Substitutions in a minibinder against an ASCH domain protein

The target is an ASCH domain-containing protein from Leeuwenhoekiella blandensis, possibly just one domain of it. The site centres on a short helix with both hydrophobic and polar side chains, flanked by strands and loops.

Target sequence: MLGCVILKMVLGFKKQFVEKIKAGSKKHTIREDKKNRWKVGNKIHFATGIRTKAYNQFADGVCTLIEPFEVKYKYEDRKTTANVFVNNELLGQAIWFDCKLKSSSFSVDMLSANDGFTRTNDFFDWFDKDFKGKLIHWDLH

Starting binder, 83 residues: MKKAVRVNIEKLTEEQREKMRKVFDDFAERHEATGLEGPKEFKSEEEAAFGFLQALVNLLAKGRSVPGSKAAQELAESIAKKQ

This is the structural model for those sequences.
């Protein structure tokens, strides 16, 4: 039963997300996963300072859902559009005019909130160019 | 792949409409979206709250986490079950 081995994954976070993860307001993270290593059922160790002497595990949990995630930017004269895809379907858009966030889909606002951002624009400051990876959901222990 | 769920505003009870508005207001208080500088063109706050409710129900239909309070989760679940 080699394919039944449950793998442990370490997720590193900046300190600003620690309390949001523990409180349950940050409910997922977005990471590259080109080798498709993430599987539902993976154990997760949540840590700061990974690969340093300051390594600190602050929580643990289990992966409950994995969805392909993509942001595609389209640049026009005075307008920038971010198209957000989850599970290979358009989730919604965010639109800037003259570098100012003009509109965003509620689905995108909810995604950014669940990813631990209090402002939709801050989410896109973090994901500020084309990105492809996985949306990784968990339950805390 | 979960099916999309279309919410029928005319089937909402008065209690559900009150919860819908409170859930929307609570989210808007905690999360700065496009806000007032780039709002979606809604004719009323009720219409905006309904658009938000539809998005919540769609999250649940896809098996995703609902942001915010337990009340938001319960409202979206009650709507999805009856629709």
């Amino acid at each position: 039963m080699l394919g039944c081995v449950i793998l442990k994954m370490v997720l590193g976070f900046k300190k600003q997300f620690v309390e949001k993860i523990k409180a349950g307001s940050k409910k997922h993270t977005i990471r590259e996963d080109k080798k498709n290593r993430w599987k539902v059922g993976n154990k997760i160790h949540f840590a700061t300072g990974i690969r340093t002497k300051a390594y600190n595990q602050f929580a643990d949990g289990v992966c409950t859902l994995i969805e392909p995630f993509e942001v595609k930017y389209k640049y026009e004269d005075r307008k920038t559009t971010a198209n957000v895809f989850v599970n290979n379907e358009l989730l919604g858009q965010a639109i800037w005019f003259d570098c100012k966030l003009k509109s965003s889909s509620f689905s995108v606002d909810m995604l950014s909130a669940n990813d631990g951002f209090t402002r939709t624009n801050d989410f896109f400051d973090w994901f500020d160019k084309d990105f492809k990876g996985k949306l990784i959901h968990w339950d805390l222990h | 792949m979960k099916k999309a769920v279309r919410v029928n505003i005319e089937k909402l009870t008065e209690e559900q409409r009150e919860k819908m508005r409170k859930v929307f207001d609570d989210f808007a208080e905690r999360h700065e979206a496009t806000g007032l500088e780039g709002p979606k063109e809604f004719k009323s706050e009720e219409e905006a709250a309904f658009g938000f409710l539809q998005a919540l129900v769609n999250l649940l239909a896809k098996g995703r986490s609902v942001p915010g309070s337990k009340a938001a989760q319960e409202l979206a679940e009650s709507i999805a079950k009856k629709q």

Every structure and binding effect here comes from computation, not experiment. Each mutant is built on, and compared with, the best design so far, called the incumbent. Substituted residues belong to the binder, and the partners they touch belong to the target.

1. F24L, L56Q and P67A alter Phe24, which rests against Phe106, and Leu56 and Pro67, which both meet Met110. Pro67 also touches Asn114. Computed binding goes down sharply, and no reliable pose emerges. Smaller or more polar side chains probably cover this hydrophobic patch poorly, though no single substitution can be blamed.

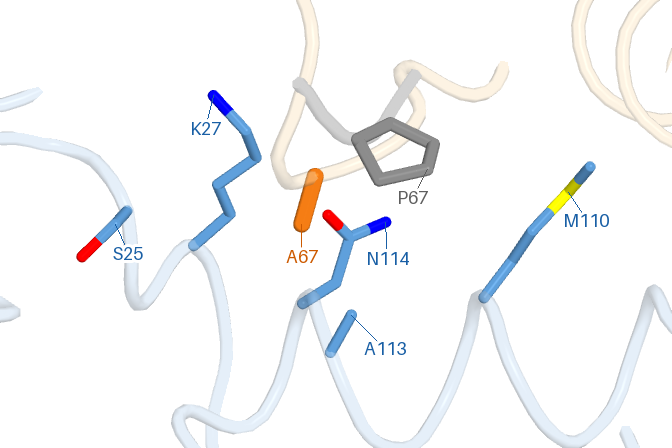
P67A, overlaid on the earlier pose near target Met110 and Asn114, with the old side chain gray, the new one orange and target residues blue. The close-ups each come from a single predicted structure, whose polar contacts are dashed; the text goes by what most predictions agree on, which may be fewer bonds.

2. F52Y, A55I and P67K change residues surrounding Met110, with Phe52 also reaching Phe106 and Pro67 reaching Asn114. Predicted affinity decreases greatly. The binder cannot be placed with confidence, perhaps because the added hydroxyl, bulk and charge do not fit around the methionine.

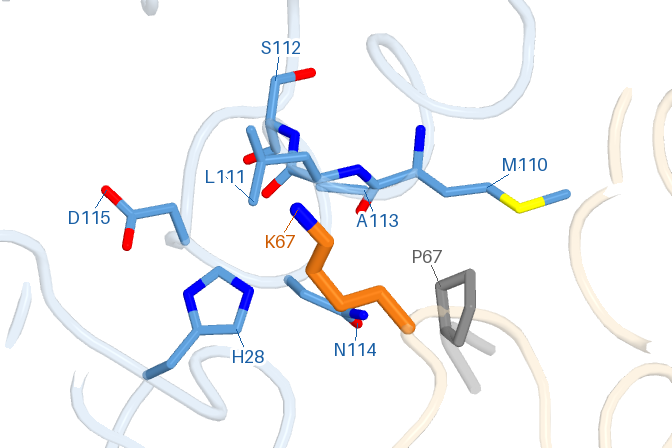
P67K, overlaid on the earlier pose near target Met110 and Asn114.

3. G35N replaces a loop glycine with no lasting target contact. The predicted effect is positive, and this mutant becomes the incumbent. Asn35 hydrogen-bonds to the Ser104 backbone and leans against Phe106. Binder Thr34 also gains a bond to that backbone, and binder Leu36 reaches Phe106, suggesting that the asparagine helps seat the whole loop.

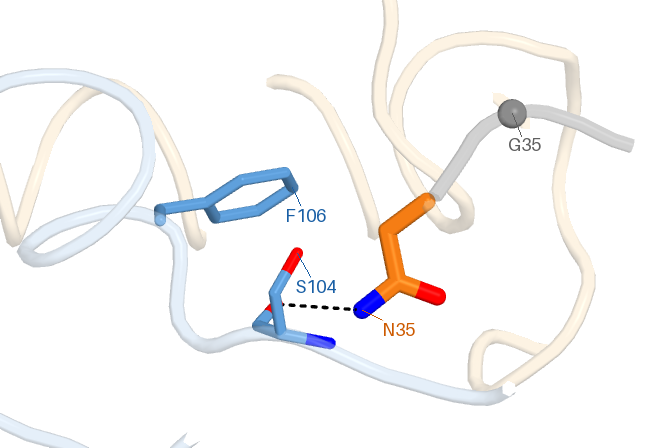
G35N beside target Ser104 and Phe106, with the old binder overlaid on the new pose.

4. E32K, G51A and P67Y come next. Glu32 pairs its backbone with Thr118 and Thr120 and forms a salt bridge with Arg119, Gly51 grazes Phe106, and Pro67 contacts Met110 and Asn114. This mutant is expected to be a much weaker binder. Ala51 now meets Phe106, but Lys32 keeps only the Thr118 bond and Tyr67 loses Asn114. Placing a positive charge near Arg119 plausibly contributes.

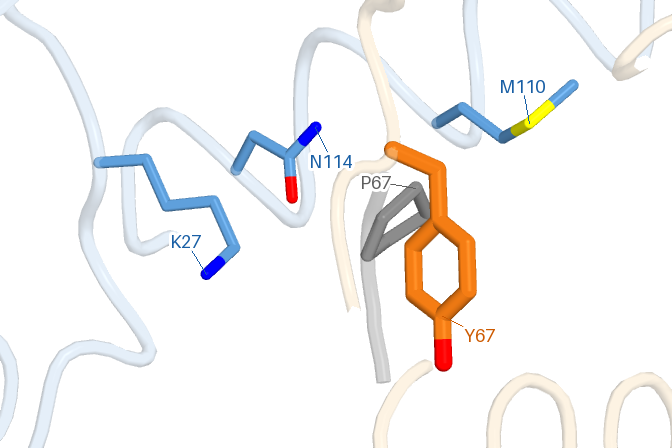
P67Y with target Lys27, Met110 and Asn114.

5. H31F replaces a histidine that hydrogen-bonds to Ser112, Thr120 and the backbone of Phe117, Thr118 and Thr120. Computed binding goes down steeply. Phe31 occupies the same pocket without those bonds, and binder Glu32 loses its backbone link to Thr120. Ring shape alone seems insufficient in this design.

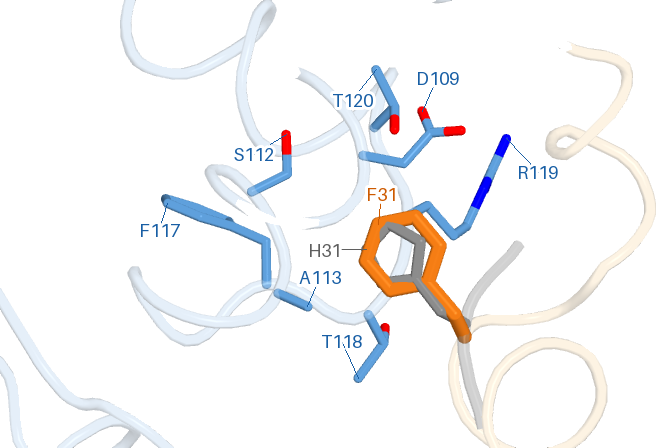
H31F among target Asp109, Ser112, Ala113 and Phe117 through Thr120.

6. R64K changes an arginine that forms a salt bridge with Glu67 and lies against Val86 and His137. The predicted effect is strongly negative. Lys64 retains the salt bridge but loses the other contacts, and distant binder Asn35 loses its bond to Ser104. Arginine's broad, flat guanidinium group probably supplies packing as well as charge.

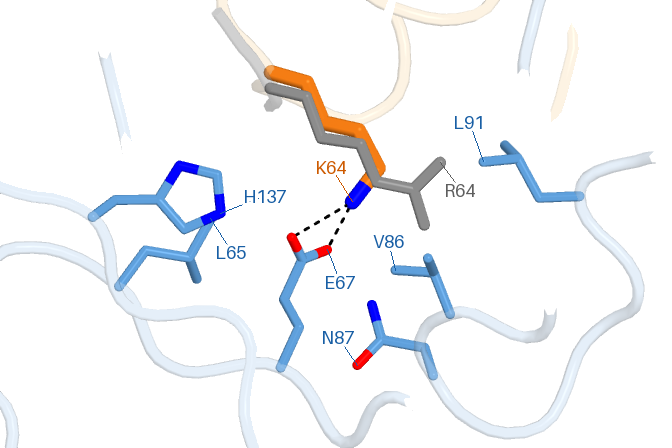
R64K near target Glu67, Val86 and His137.

7. A33I, T34S and E41F are combined. Ala33 touches Asp109, Thr34 lies along Leu101 through Ser103 and bonds to the Ser104 backbone, and Glu41 brushes Ser103. Predicted affinity decreases. Ile33 turns to Phe106 and Phe41 meets Ser103, while Ser34 bonds to Ser104 but gives up the strand packing. Binder Leu36 loses Phe106, so the bulkier Ile33 may be disturbing the loop.

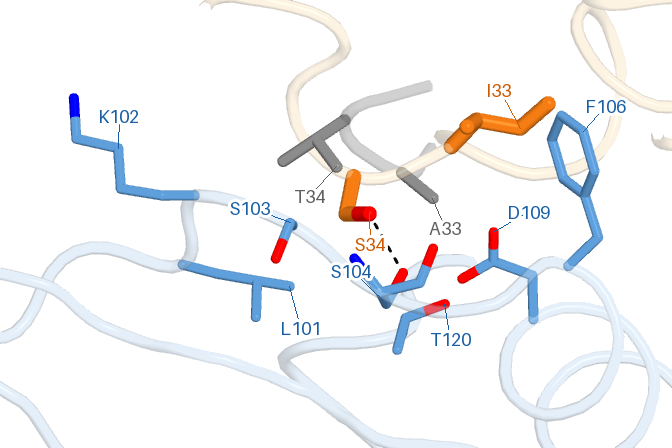
T34S and A33I near target Leu101 through Ser104, Phe106 and Asp109.

8. H31F and F42Y alter the hydrogen-bonding histidine and a phenylalanine that contacts Phe106. Computed binding goes down by a wide margin. Tyr42 keeps its contact, while Phe31 again lacks the polar bonds. Since H31F alone produces a large predicted drop, this says little about F42Y.

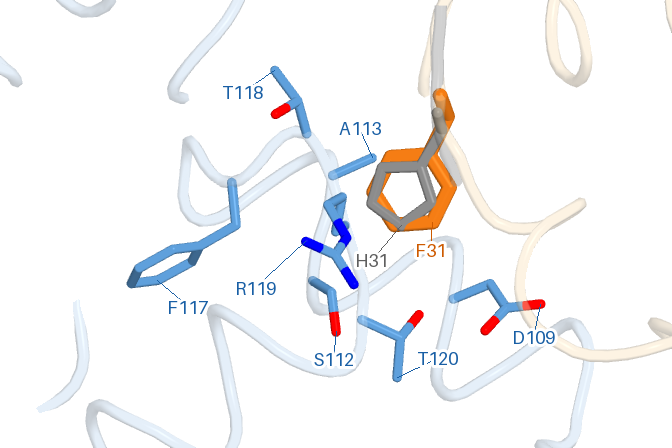
H31F with target Ser112, Thr118, Arg119 and Thr120.

9. F24L and R64K change the ring against Phe106 and the arginine against Glu67, Val86 and His137. A far weaker binder is expected, and the model finds no trustworthy pose. R64K is already costly alone, and shrinking Phe24 may loosen another anchor.

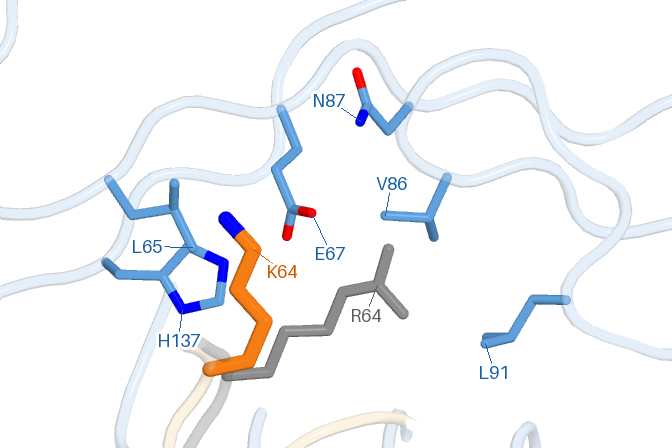
R64K, overlaid on the earlier pose near target Glu67, Val86 and His137.

10. M1E and R64V replace Met1, which only skims Asn87, and the salt-bridging Arg64. Predicted affinity decreases markedly. Glu1 finds no stable partner, and Val64 touches only Val86. The binder shifts, taking its Phe24 away from Phe106, which suggests that Arg64 helps set its orientation.

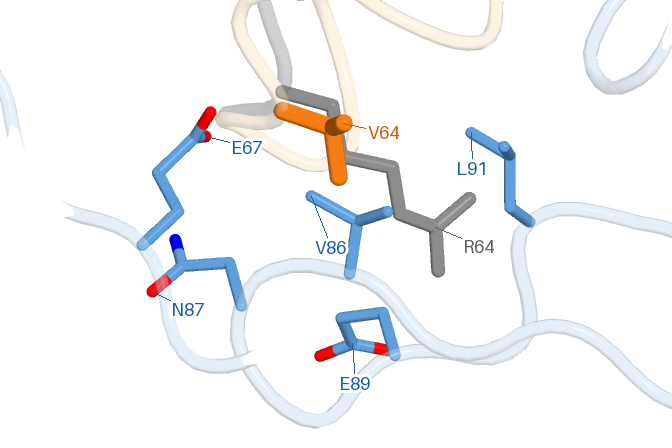
R64V near target Glu67 and Val86, with the old binder overlaid on the new pose.

11. F24E and R30K alter the ring against Phe106 and an arginine in faint contact with Thr118. The predicted effect is negative. Lys30 remains peripheral, and Glu24 hardly reaches Phe106. A carboxylate is probably a poor replacement for aromatic packing.

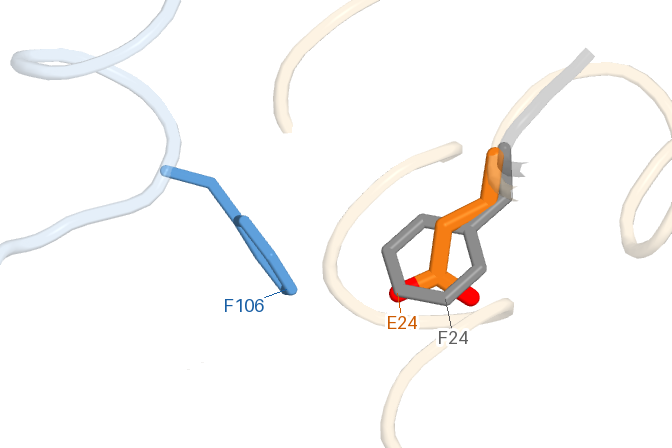
F24E beside target Phe106.

12. F24Q and N35D change residues that both touch Phe106, with Asn35 also bonding to the Ser104 backbone. Computed binding goes down heavily. Gln24 just grazes Phe106, and Asp35 keeps only a faint contact with Lys102. Aspartate lacks asparagine's side-chain hydrogen-bond donor, which may explain the lost bond.

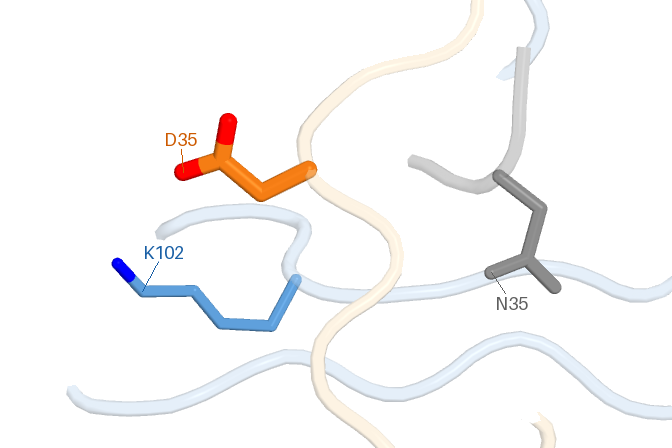
N35D near target Lys102, with the old binder overlaid on the new pose.

13. E37K, L59F and K62R are tried together. Glu37 has no regular partner, Leu59 touches Met110, and Lys62 forms a salt bridge with Glu89. Predicted affinity increases, and all three substitutions enter the incumbent. Phe59 spans Leu91, Ser107, Met110 and Leu111, Arg62 preserves the salt bridge, and Lys37 stays free. The wider hydrophobic coverage is a plausible cause, but it is not tested alone.

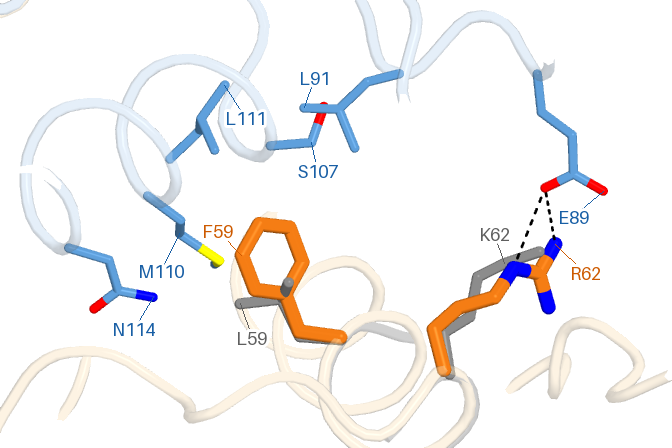
L59F and K62R with target Glu89, Leu91, Ser107, Met110 and Leu111.

14. H31F and T34A replace the histidine bonded to Ser112 and the Phe117 to Thr120 loop, and the threonine running along Leu101 through Ser104. Computed binding is essentially unchanged, and the incumbent stays. Phe31 fills the pocket without hydrogen bonds and adds packing against Phe117, while Ala34 retains only Leu101 and Ser103. The contacts do not explain why H31F is tolerated here, though both the incumbent and its companion substitution differ from before.

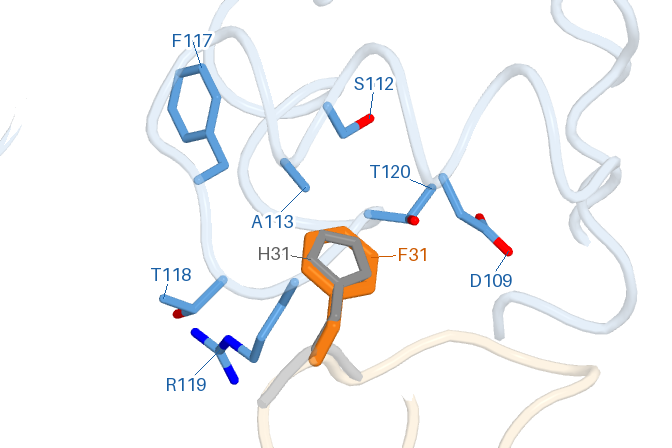
H31F against target Asp109, Ser112, Ala113 and Phe117 through Thr120.

15. E41K, F52G and R64N alter Glu41, now hydrogen-bonded to Ser103, Phe52, which covers Phe106 and Met110, and Arg64, which pairs with Glu67. The predicted effect is severely negative, with no dependable pose. Removing a central ring and a salt bridge together probably leaves too little to hold the binder.

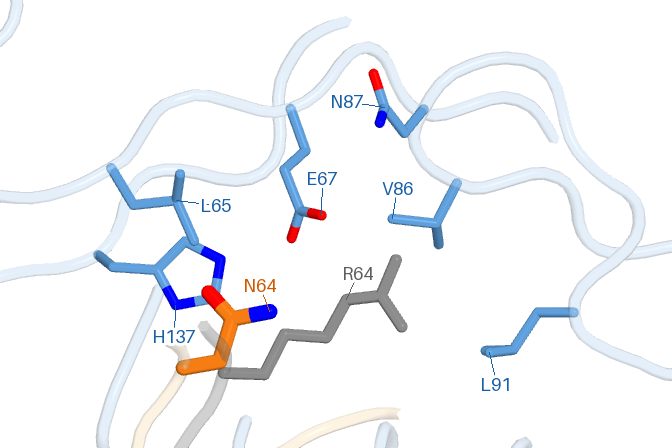
R64N, overlaid on the earlier pose near target Glu67, Val86 and His137.

16. A33G and F42Y change the alanine against Asp109 and the phenylalanine against Phe106. This mutant is expected to be a stronger binder, and it becomes the incumbent. Tyr42 still contacts Phe106, and Gly33 only brushes Ser104, Asp109 and Thr120. Binder His31 now touches Asp109 and bonds to its backbone. Losing the methyl group may let the loop settle closer, although neither substitution is isolated.

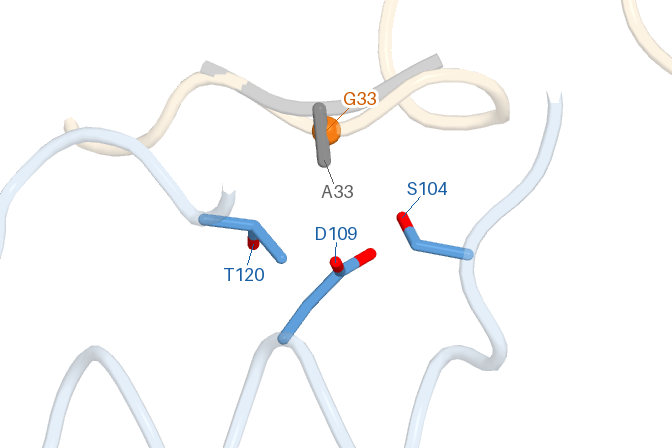
A33G near target Ser104, Asp109 and Thr120.

The best design carries A33G, G35N, E37K, F42Y, L59F and K62R. Its modelled interface is confident, and its predicted affinity is far above that of the start.

Final binder: MKKAVRVNIEKLTEEQREKMRKVFDDFAERHEGTNLKGPKEYKSEEEAAFGFLQALVNFLARGRSVPGSKAAQELAESIAKKQ

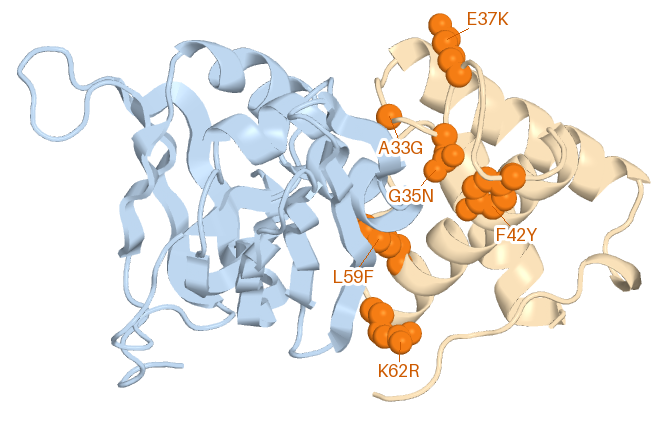
The whole final complex, with the target pale blue, the binder pale orange and side chains differing from the start as orange spheres.

The predictions favor hydrophobic cover for the target's Phe106 and Met110. The binder supplies it with aromatic rings at 24, 42, 52 and 59, supported by Ala55, Leu56 and Pro67. Its loop does best with asparagine at 35 for the target's Ser104 backbone, and is best left with a small residue at 33, threonine at 34 and glutamate at 32 for the target's Arg119. Histidine is the safer choice at 31, although phenylalanine is tolerated in one setting. Binder position 64 wants arginine for the target's Glu67 and Val86, and position 62 keeps a positive charge for the target's Glu89. The predictions argue against shrinking the central rings, putting polar or charged groups on the hydrophobic patch, reversing the charge at 32, or assuming that lysine can stand in for Arg64.